The target is a MepB domain containing protein from Bacteroidota: METSTIWSANTIHKDLLEAKEQLYDTCNLDCTQPIAEAESADYGAYTFKINKQAVVYRVAKITPTKVGQFVTLWKRSEKGPIAPFEITDDIDLFIVSTRNDSHFGQFIFPKSVLHQKGILSDDKKEGKRAIRVYPPWDNTTSKQAQKTQQWQLDYFVTIPSDKPADLDLIKKLIP

The starting binder is a nanobody of 113 residues: EVQLVESGGGVVQPGGSLRLSCVASRIDFEESFMAWYRQTPGNQRDWLATILNDGTKYYADSVKGRFTVSRDNAKNTVYLQMNSLRPEDTALYYCRDENRQYWGQGTLVTVSS

This is the structural model for those sequences.
């Protein structure tokens, strides 16, 4: 298995390209060519694999009235409406890039975590079609936002990585 | 808690038009995904249209070209413009906040000659 897959750069969102160069290649991760989703291009929507794990990728956006960054996380159902992702989908990781001026990083969420937090659907409960993420540079003030930021930051890496612990986290999340 | 109130339903002849409104309260409407569904007795609710926070719109095939969803964030309101109405469009119409999964109470549309 080769770890030096070269991506066709002309059609890939710049944030994903930067993450590959500055994080995935640096950590010697085996990444397949990203495939753009038909919809959600404004949120940088791609699928690919890292070390044979299936990834759904998104880019979050800053919104003018709230702390944190908004990101869509939905799929089209067979009958047409947008729907939450399901725990039974063939997806292992959900990666969300965040950027604010000079700050850049990613959340790398295992499916089990998003399921535990009610974001993925199962046979008993409908998940969510969008979430708000709180990178470390966003100063949350409400109790709800602070609680959300607290668990989300367990899955966050700064790009380029500036902490040895980020590399340990990558090895844990993407074995 | 979220409250969604639909209005604008009524009786209309085939080929006619109606505009439904749904006013939302106690939500961050600017970040909401709003959708319209309809239901006939004994059936599940059918999805019709969704409008995302950024104005992106999706439609069920059965209404594409006849129905238009829109939103006015200043009024916390989502609309469904229904044109070229047919008797099979007779139903109870609901709006829904897709992110918080709240439903309105519904407004009745009857299409009959």
């Amino acid at each position: 298995m080769e770890t030096s897959t070269i991506w066709s750069a002309n059609t890939i969102h710049k944030d994903l390209l930067e993450a590959k160069e500055q994080l995935y290649d640096t950590c010697n991760l085996d990444c397949t060519q990203p495939i753009a989703e038909a919809e959600s291009a404004d949120y940088g929507a791609y699928t690919f694999k890292i070390n044979k794990q299936a990834v759904v990728y998104r880019v979050a956006k800053i919104t003018p009235t709230k702390v944190g960054q908004f990101v869509t996380l939905w799929k089209r159902s067979e009958k047409g409406p947008i729907a939450p992702f399901e725990i039974t989908d063939d997806i292992d990781l959900f990666i969300v890039s965040t950027r604010n001026d000079s700050h850049f990083g990613q959340f790398i969420f295992p499916k089990s975590v998003l399921h535990q937090k009610g974001i993925l659907s199962d046979d008993k409960k409908e998940g969510k079609r969008a979430i708000r993420v709180y990178p470390p540079w966003d100063n949350t003030t409400s109790k709800q936002a602070q609680k959300t930021q607290q668990w989300q930051l367990d899955y966050f890496v700064t790009i380029p990585s500036d902490k040895p612990a980020d590399l340990d986290l990558i090895k844990k999340l993407i074995p | 808690e979220v409250q969604l109130v639909e209005s604008g339903g009524g009786v209309v002849q085939p080929g006619g038009s109606l505009r439904l409104s749904c006013v939302a309260s106690r939500i961050d409407f600017e970040e909401s995904f709003m959708a319209w569904y309809r239901q006939t007795p004994g059936n599940q609710r059918d999805w019709l249209a969704t409008i995302l926070n950024d104005g992106t719109k999706y439609y069920a095939d059965s209404v594409k070209g006849r129905f238009t969803v829109s939103r006015d964030n200043a009024k916390n309101t989502v609309y469904l413009q229904m044109n070229s109405l047919r008797p099979e469009d007779t139903a109870l119409y609901y709006c829904r906040d897709e992110n918080r999964q709240y439903w309105g109470q519904g407004t009745l549309v009857t299409v009959s000659s």

The site combines a hydrophobic patch (target F70, W74, P81 and I82) with charged residues, including K66, R132 and the loop running from E126 to R129. Residues are numbered sequentially along each chain, not by an antibody scheme. All structures and binding effects described here come from computation rather than experiment.

## Trial 1: D28I and L52T

In the binder's CDR1, D28 forms a salt bridge with target K66, while L52 in CDR2 grazes target W74 and I82. Replacing both is predicted to be deleterious. I28 only brushes K66 and T52 has no lasting contact, so the lost charge pair and the shorter side chain may both matter.

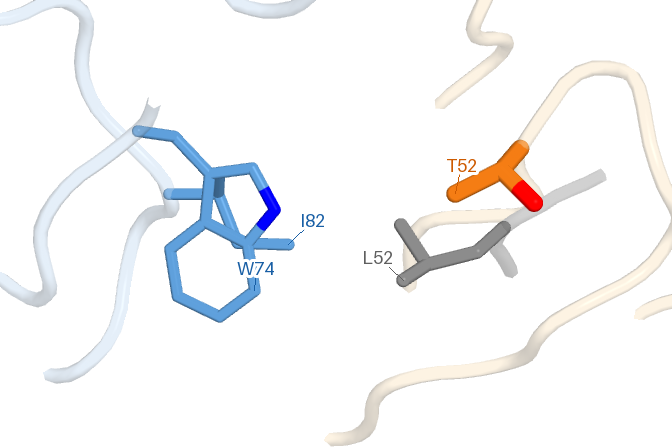
L52T beside target W74 and I82, with the old side chain gray, the new one orange and target residues blue. The close-ups each come from a single predicted structure, whose polar contacts are dashed; the text follows the consensus of the predictions, so the two can differ.

## Trial 2: L52R and Y58K

Binder Y58 rests against target E39, W74 and I82, the last two lightly shared with L52. Computed binding goes down sharply, and no reliable pose emerges. A largely hydrophobic patch is probably a poor home for two positive charges.

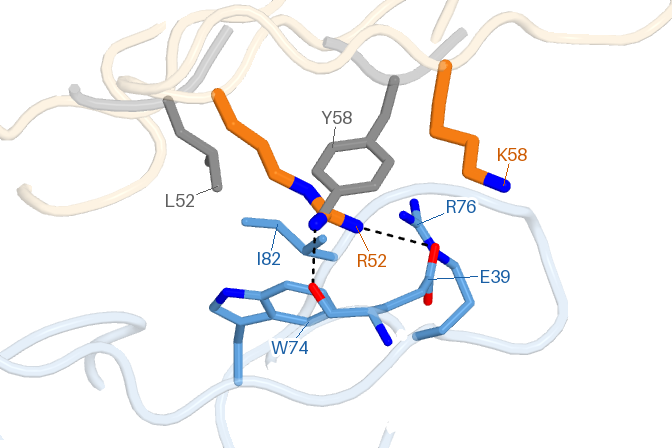
Y58K and L52R with target E39, W74, R76 and I82.

## Trial 3: L52Y and N53W

Aromatic rings replace binder L52, near target W74, and N53, which lies against target F70. The pair is computed to be unfavorable. Y52 meets target T72 and hydrogen-bonds to W74, while W53 touches T63 and F70. Binder F33 loses target R129, but the contacts offer no clear explanation.

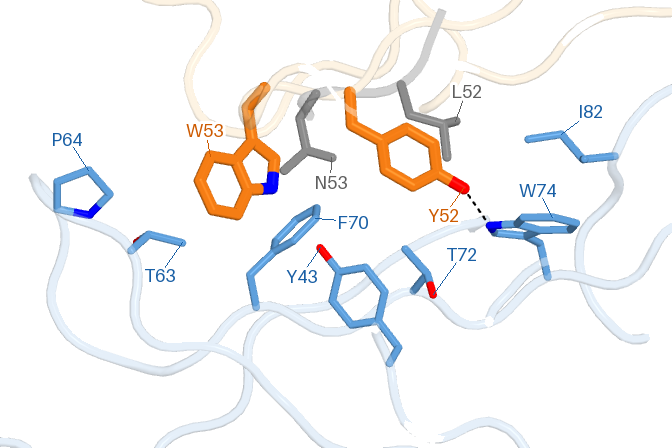
L52Y and N53W among target T63, F70, T72 and W74.

## Trial 4: E30R and T50I

Binder E30 skims target T65, and T50 skims target I82. Together, the substitutions are predicted to be neutral, and neither is kept. I50 settles against I82, while R30 finds no steady partner. Any packing gain may be offset by binder E98 now lying near the similarly charged target E126.

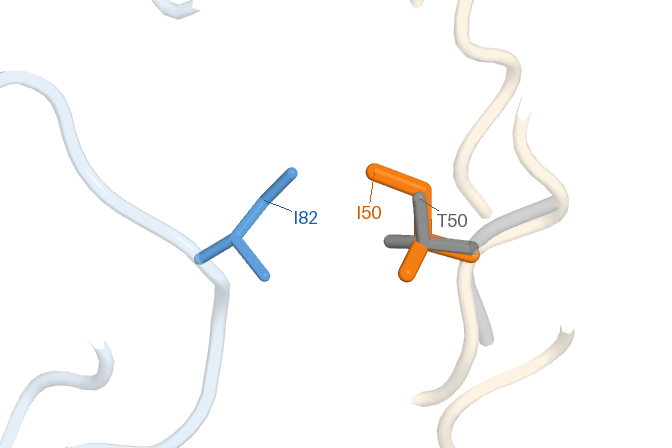
T50I next to target I82.

## Trial 5: R96N and N99V

In CDR3, R96 forms a salt bridge with target E126, though it also sits near the positive R129. Binder N99 grazes target A130. This trial is predicted to impair binding. N96 makes no stable contact, V99 brushes R129, and binder Q101 loses contacts with target E126 and G127. Removing the salt bridge plausibly loosens the hold on this loop.

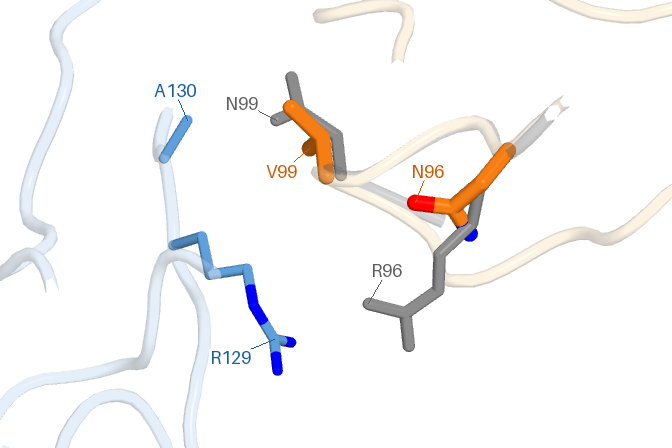
R96N and N99V near target R129 and A130, with the old binder overlaid on the new pose.

## Trial 6: R96I and N99L

The same binder positions, facing target E126 and A130, now both become hydrophobic. Computed binding goes down. L99 nestles against target R129 and A130, but I96 has no steady partner, the pose shifts, and binder E98 loses its backbone hydrogen bond to R129. Extra packing apparently cannot replace those polar links.

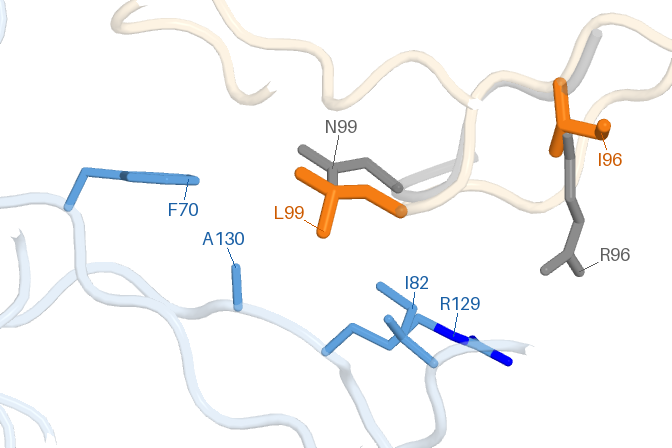
N99L and R96I with target F70, I82, R129 and A130, the old binder overlaid on the new pose.

## Trial 7: E30D and Y58F

Binder E30, barely reaching target T65, is shortened, and Y58 loses its hydroxyl beside target E39, W74 and I82. The combination is predicted to be beneficial and becomes the best design so far. F58 keeps those neighbors and adds target R76, while D30 has no regular contact. A less polar ring may suit the patch, although the two effects cannot be separated.

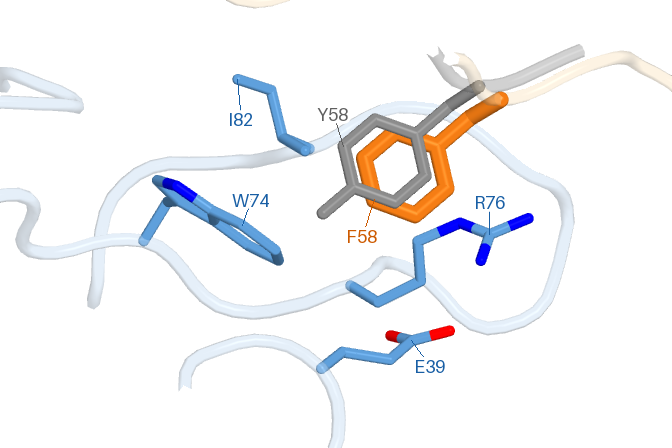
Y58F against target E39, W74, R76 and I82.

## Trial 8: E31F and R96H

In the updated binder, E31 forms salt bridges with target K66 and R132, hydrogen-bonds to T63 and touches F70. Binder R96 still pairs with target E126. Changing both is computed to be unfavorable. F31 lies against target T63, P64 and F70, but both positions lose their salt bridges, as does binder D28. Those missing charge pairs are the likely cost.

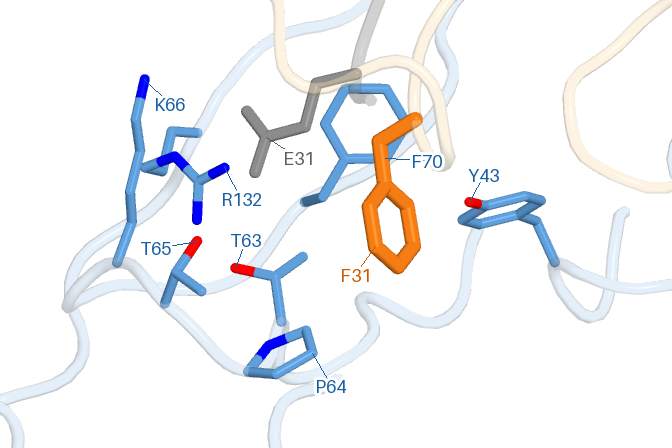
E31F among target T63, P64, K66, F70 and R132.

## Trial 9: F33N and F58A

Binder F33 contacts target F70, T72, I82, R129 and A130, and F58 covers the patch around target W74. The substitutions are predicted to be strongly deleterious. The binder can no longer be placed with confidence, probably because removing both rings strips away much of its hydrophobic contact surface.

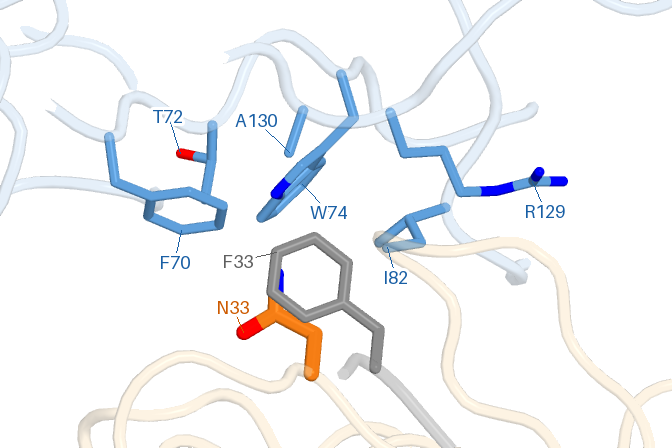
F33N with target F70, T72, I82, R129 and A130.

## Trial 10: E31I and R96D

Binder E31, the partner of target K66 and R132, turns hydrophobic, while R96 reverses its charge opposite target E126. Computed binding goes down steeply. I31 touches target T63 and F70 without salt bridges, and D96 holds nothing steadily. Beyond the lost pairings, an acid at 96 may be repelled by E126.

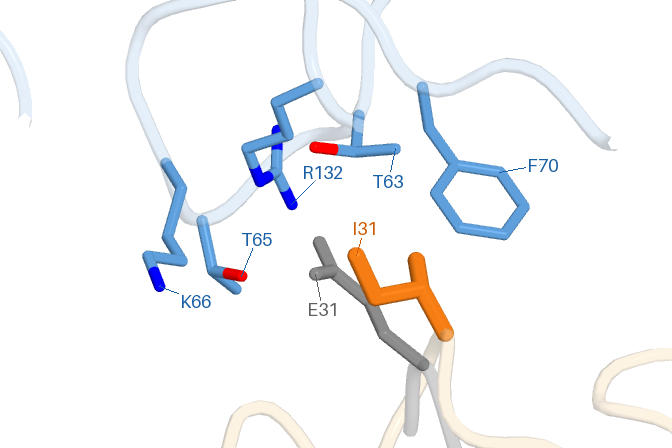
E31I beside target T63, K66, F70 and R132.

## Trial 11: R96D and E98W

Binder R96 pairs with target E126, and E98 leans on target R129, hydrogen-bonding to it through the backbone. This pair of substitutions is computed to be highly unfavorable. With no trustworthy pose, the cause is uncertain, but a reversed charge and a bulky ring could disrupt the fit of CDR3.

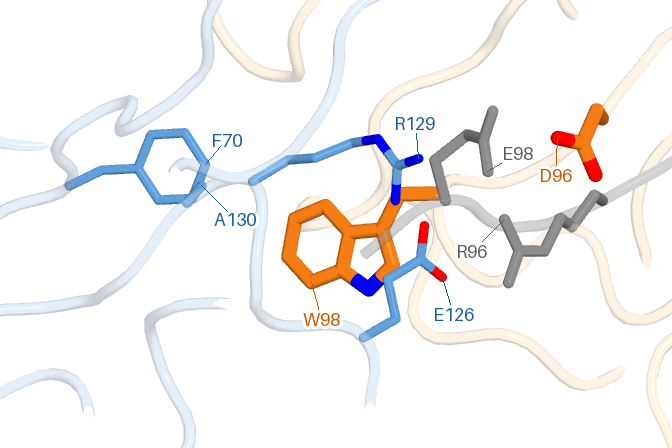
E98W and R96D with target F70, E126, R129 and A130.

## Trial 12: E31D and R100N

The binder acid facing target K66 and R132 is shortened, and R100, which has no steady contact, loses its charge. The change is predicted to improve binding, so both substitutions carry forward. D31 keeps the salt bridges and the contact with target F70, though not the hydrogen bond to T63. N100 grazes target K128, and neighboring binder N99 gains backbone hydrogen bonds with K128 and R129. A better seated CDR3 may be the reason, but either substitution could contribute.

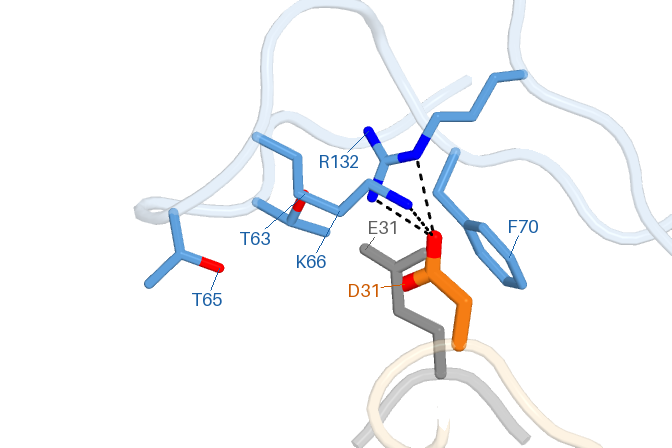
E31D beside target T63, K66, F70 and R132.

## Trial 13: F33L and E98D

Binder F33 now touches target F70, I82, R129 and A130, and E98 also rests on R129. Shrinking both leaves computed binding essentially unchanged, and the best design so far stands. L33 retains only R129, while D98 reproduces the old contacts. The ring seems dispensable when a hydrophobic side chain remains.

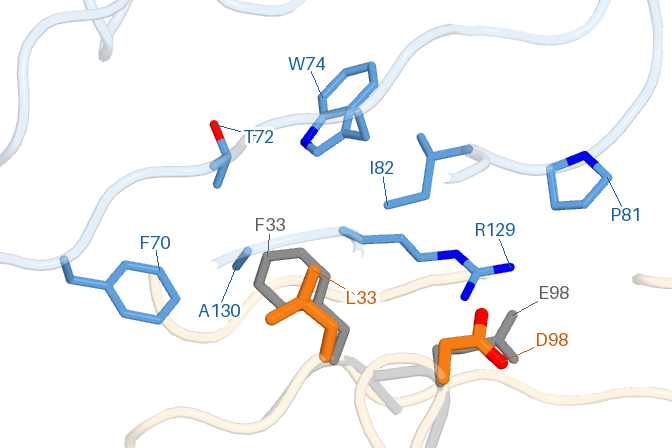
F33L and E98D with target F70, I82, R129 and A130.

## Trial 14: F33W and Q101N

The ring of binder F33, between target F70 and R129, grows larger. Binder Q101, which touches target E126 and hydrogen-bonds to the G127 backbone, is shortened. The result is predicted to impair binding severely. W33 additionally reaches target T72 and W74, but N101 loses the hydrogen bond and scarcely meets E126. Binder N99 also loses its bond to target K128, and F58 its contact with R76. Crowding at 33, lost reach at 101 or both may be responsible.

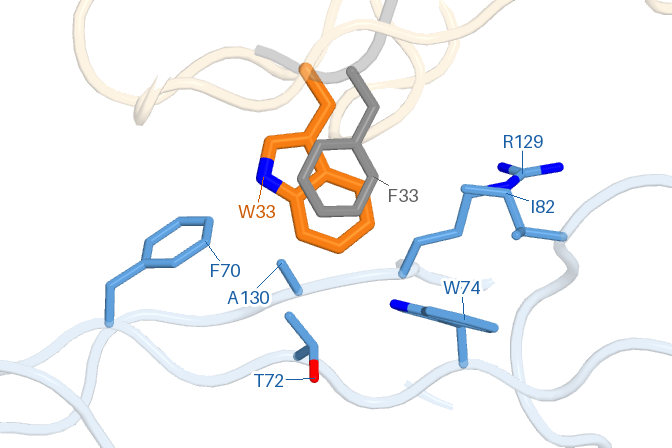
F33W among target F70, T72, W74, I82, R129 and A130.

## Trial 15: F58Q and Q101Y

Binder F58 sits on target W74, R76 and I82, while Q101 holds target E126 and G127. Computed binding goes down by a wide margin. Q58 instead touches target P81 and hydrogen-bonds to the backbone of G80 and I82. Because Y101 still engages E126 and G127, lost aromatic packing at 58 is the likelier cause.

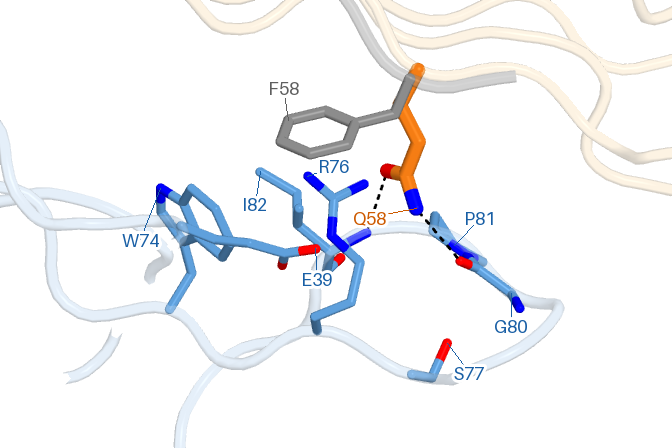
F58Q near target W74, R76, G80, P81 and I82.

## Trial 16: R96Q and E98K

Binder R96, paired with target E126, becomes uncharged, and E98, against target R129, becomes positive. This is predicted to be very deleterious. Q96 has no lasting contact, and K98 keeps the backbone bond but puts a like charge beside R129. Binder N99 loses its hydrogen bonds to the loop, suggesting that mismatched charges unsettle CDR3.

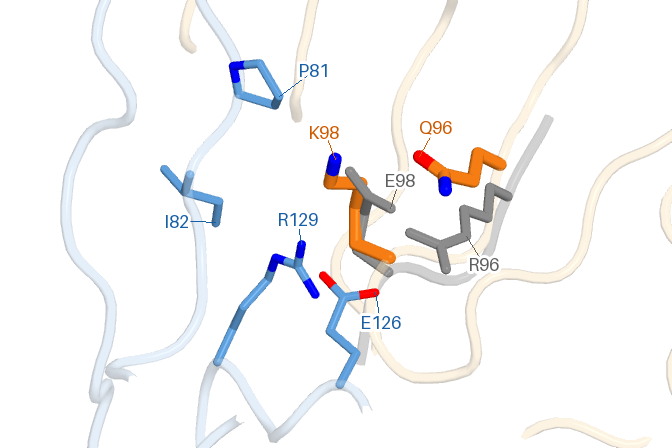
E98K and R96Q with target P81, I82, E126 and R129.

## Trial 17: F33L and Q101H

Leucine replaces binder F33 at target F70, I82, R129 and A130, this time with histidine replacing Q101 at target E126 and G127. The pair is computed to be favorable and is kept. L33 touches only R129, and H101 preserves the glutamine's contacts. Elsewhere, binder T50 gains packing against target I82, and N99 against A130. Since F33L is neutral alongside E98D, histidine may be helping here, or E98D may have masked a benefit from leucine.

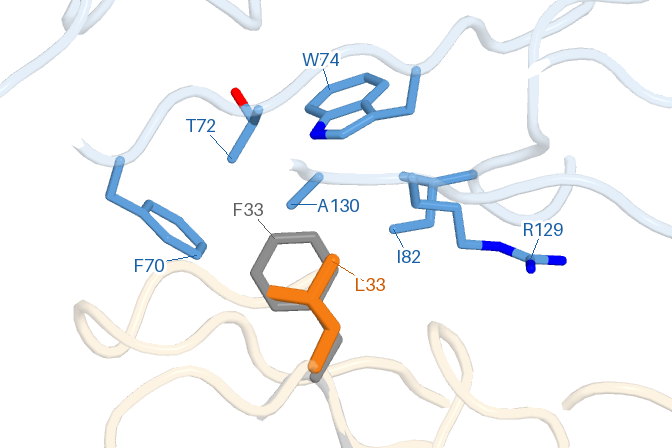
F33L with target F70, I82, R129 and A130.

## What this target wants

The best design overall comes from trial 17: EVQLVESGGGVVQPGGSLRLSCVASRIDFDDSLMAWYRQTPGNQRDWLATILNDGTKFYADSVKGRFTVSRDNAKNTVYLQMNSLRPEDTALYYCRDENNHYWGQGTLVTVSS

It carries E30D, E31D, F33L, Y58F, R100N and Q101H. Its interface is modelled with confidence, and its predicted binding is far better than that of the starting design.

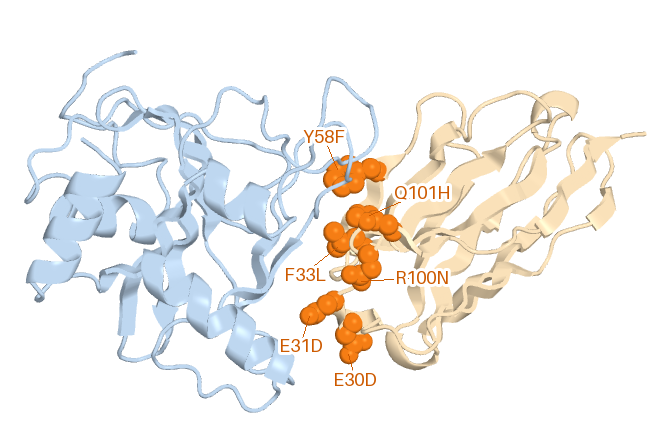
The final complex, with the target pale blue, the binder pale orange and side chains that differ from the start as orange spheres.

The predictions favor matched charges: acids at binder 28 and 31 facing target K66, the latter also reaching R132, and arginine at 96 facing target E126. Every trial that replaces R96 lowers computed binding, although each includes a second substitution.

For packing, they favor phenylalanine at binder 58 against target W74, R76 and I82, supported by binder L52, with the unvaried framework W47 on target G80 and P81. Binder position 33 suits leucine or phenylalanine. Along the target's E126 to A130 stretch, the preferred CDR3 has an acid at 98, asparagine at 99 for backbone hydrogen bonds, and a side chain such as histidine at 101 that reaches G127.

The same predictions argue against trading salt bridges for hydrophobic contact, placing small or nonaromatic polar residues at 58, or setting a positive charge at 98. Larger rings at 33, 52 and 53 also call for caution, since they touch more of the target in designs whose computed binding is worse.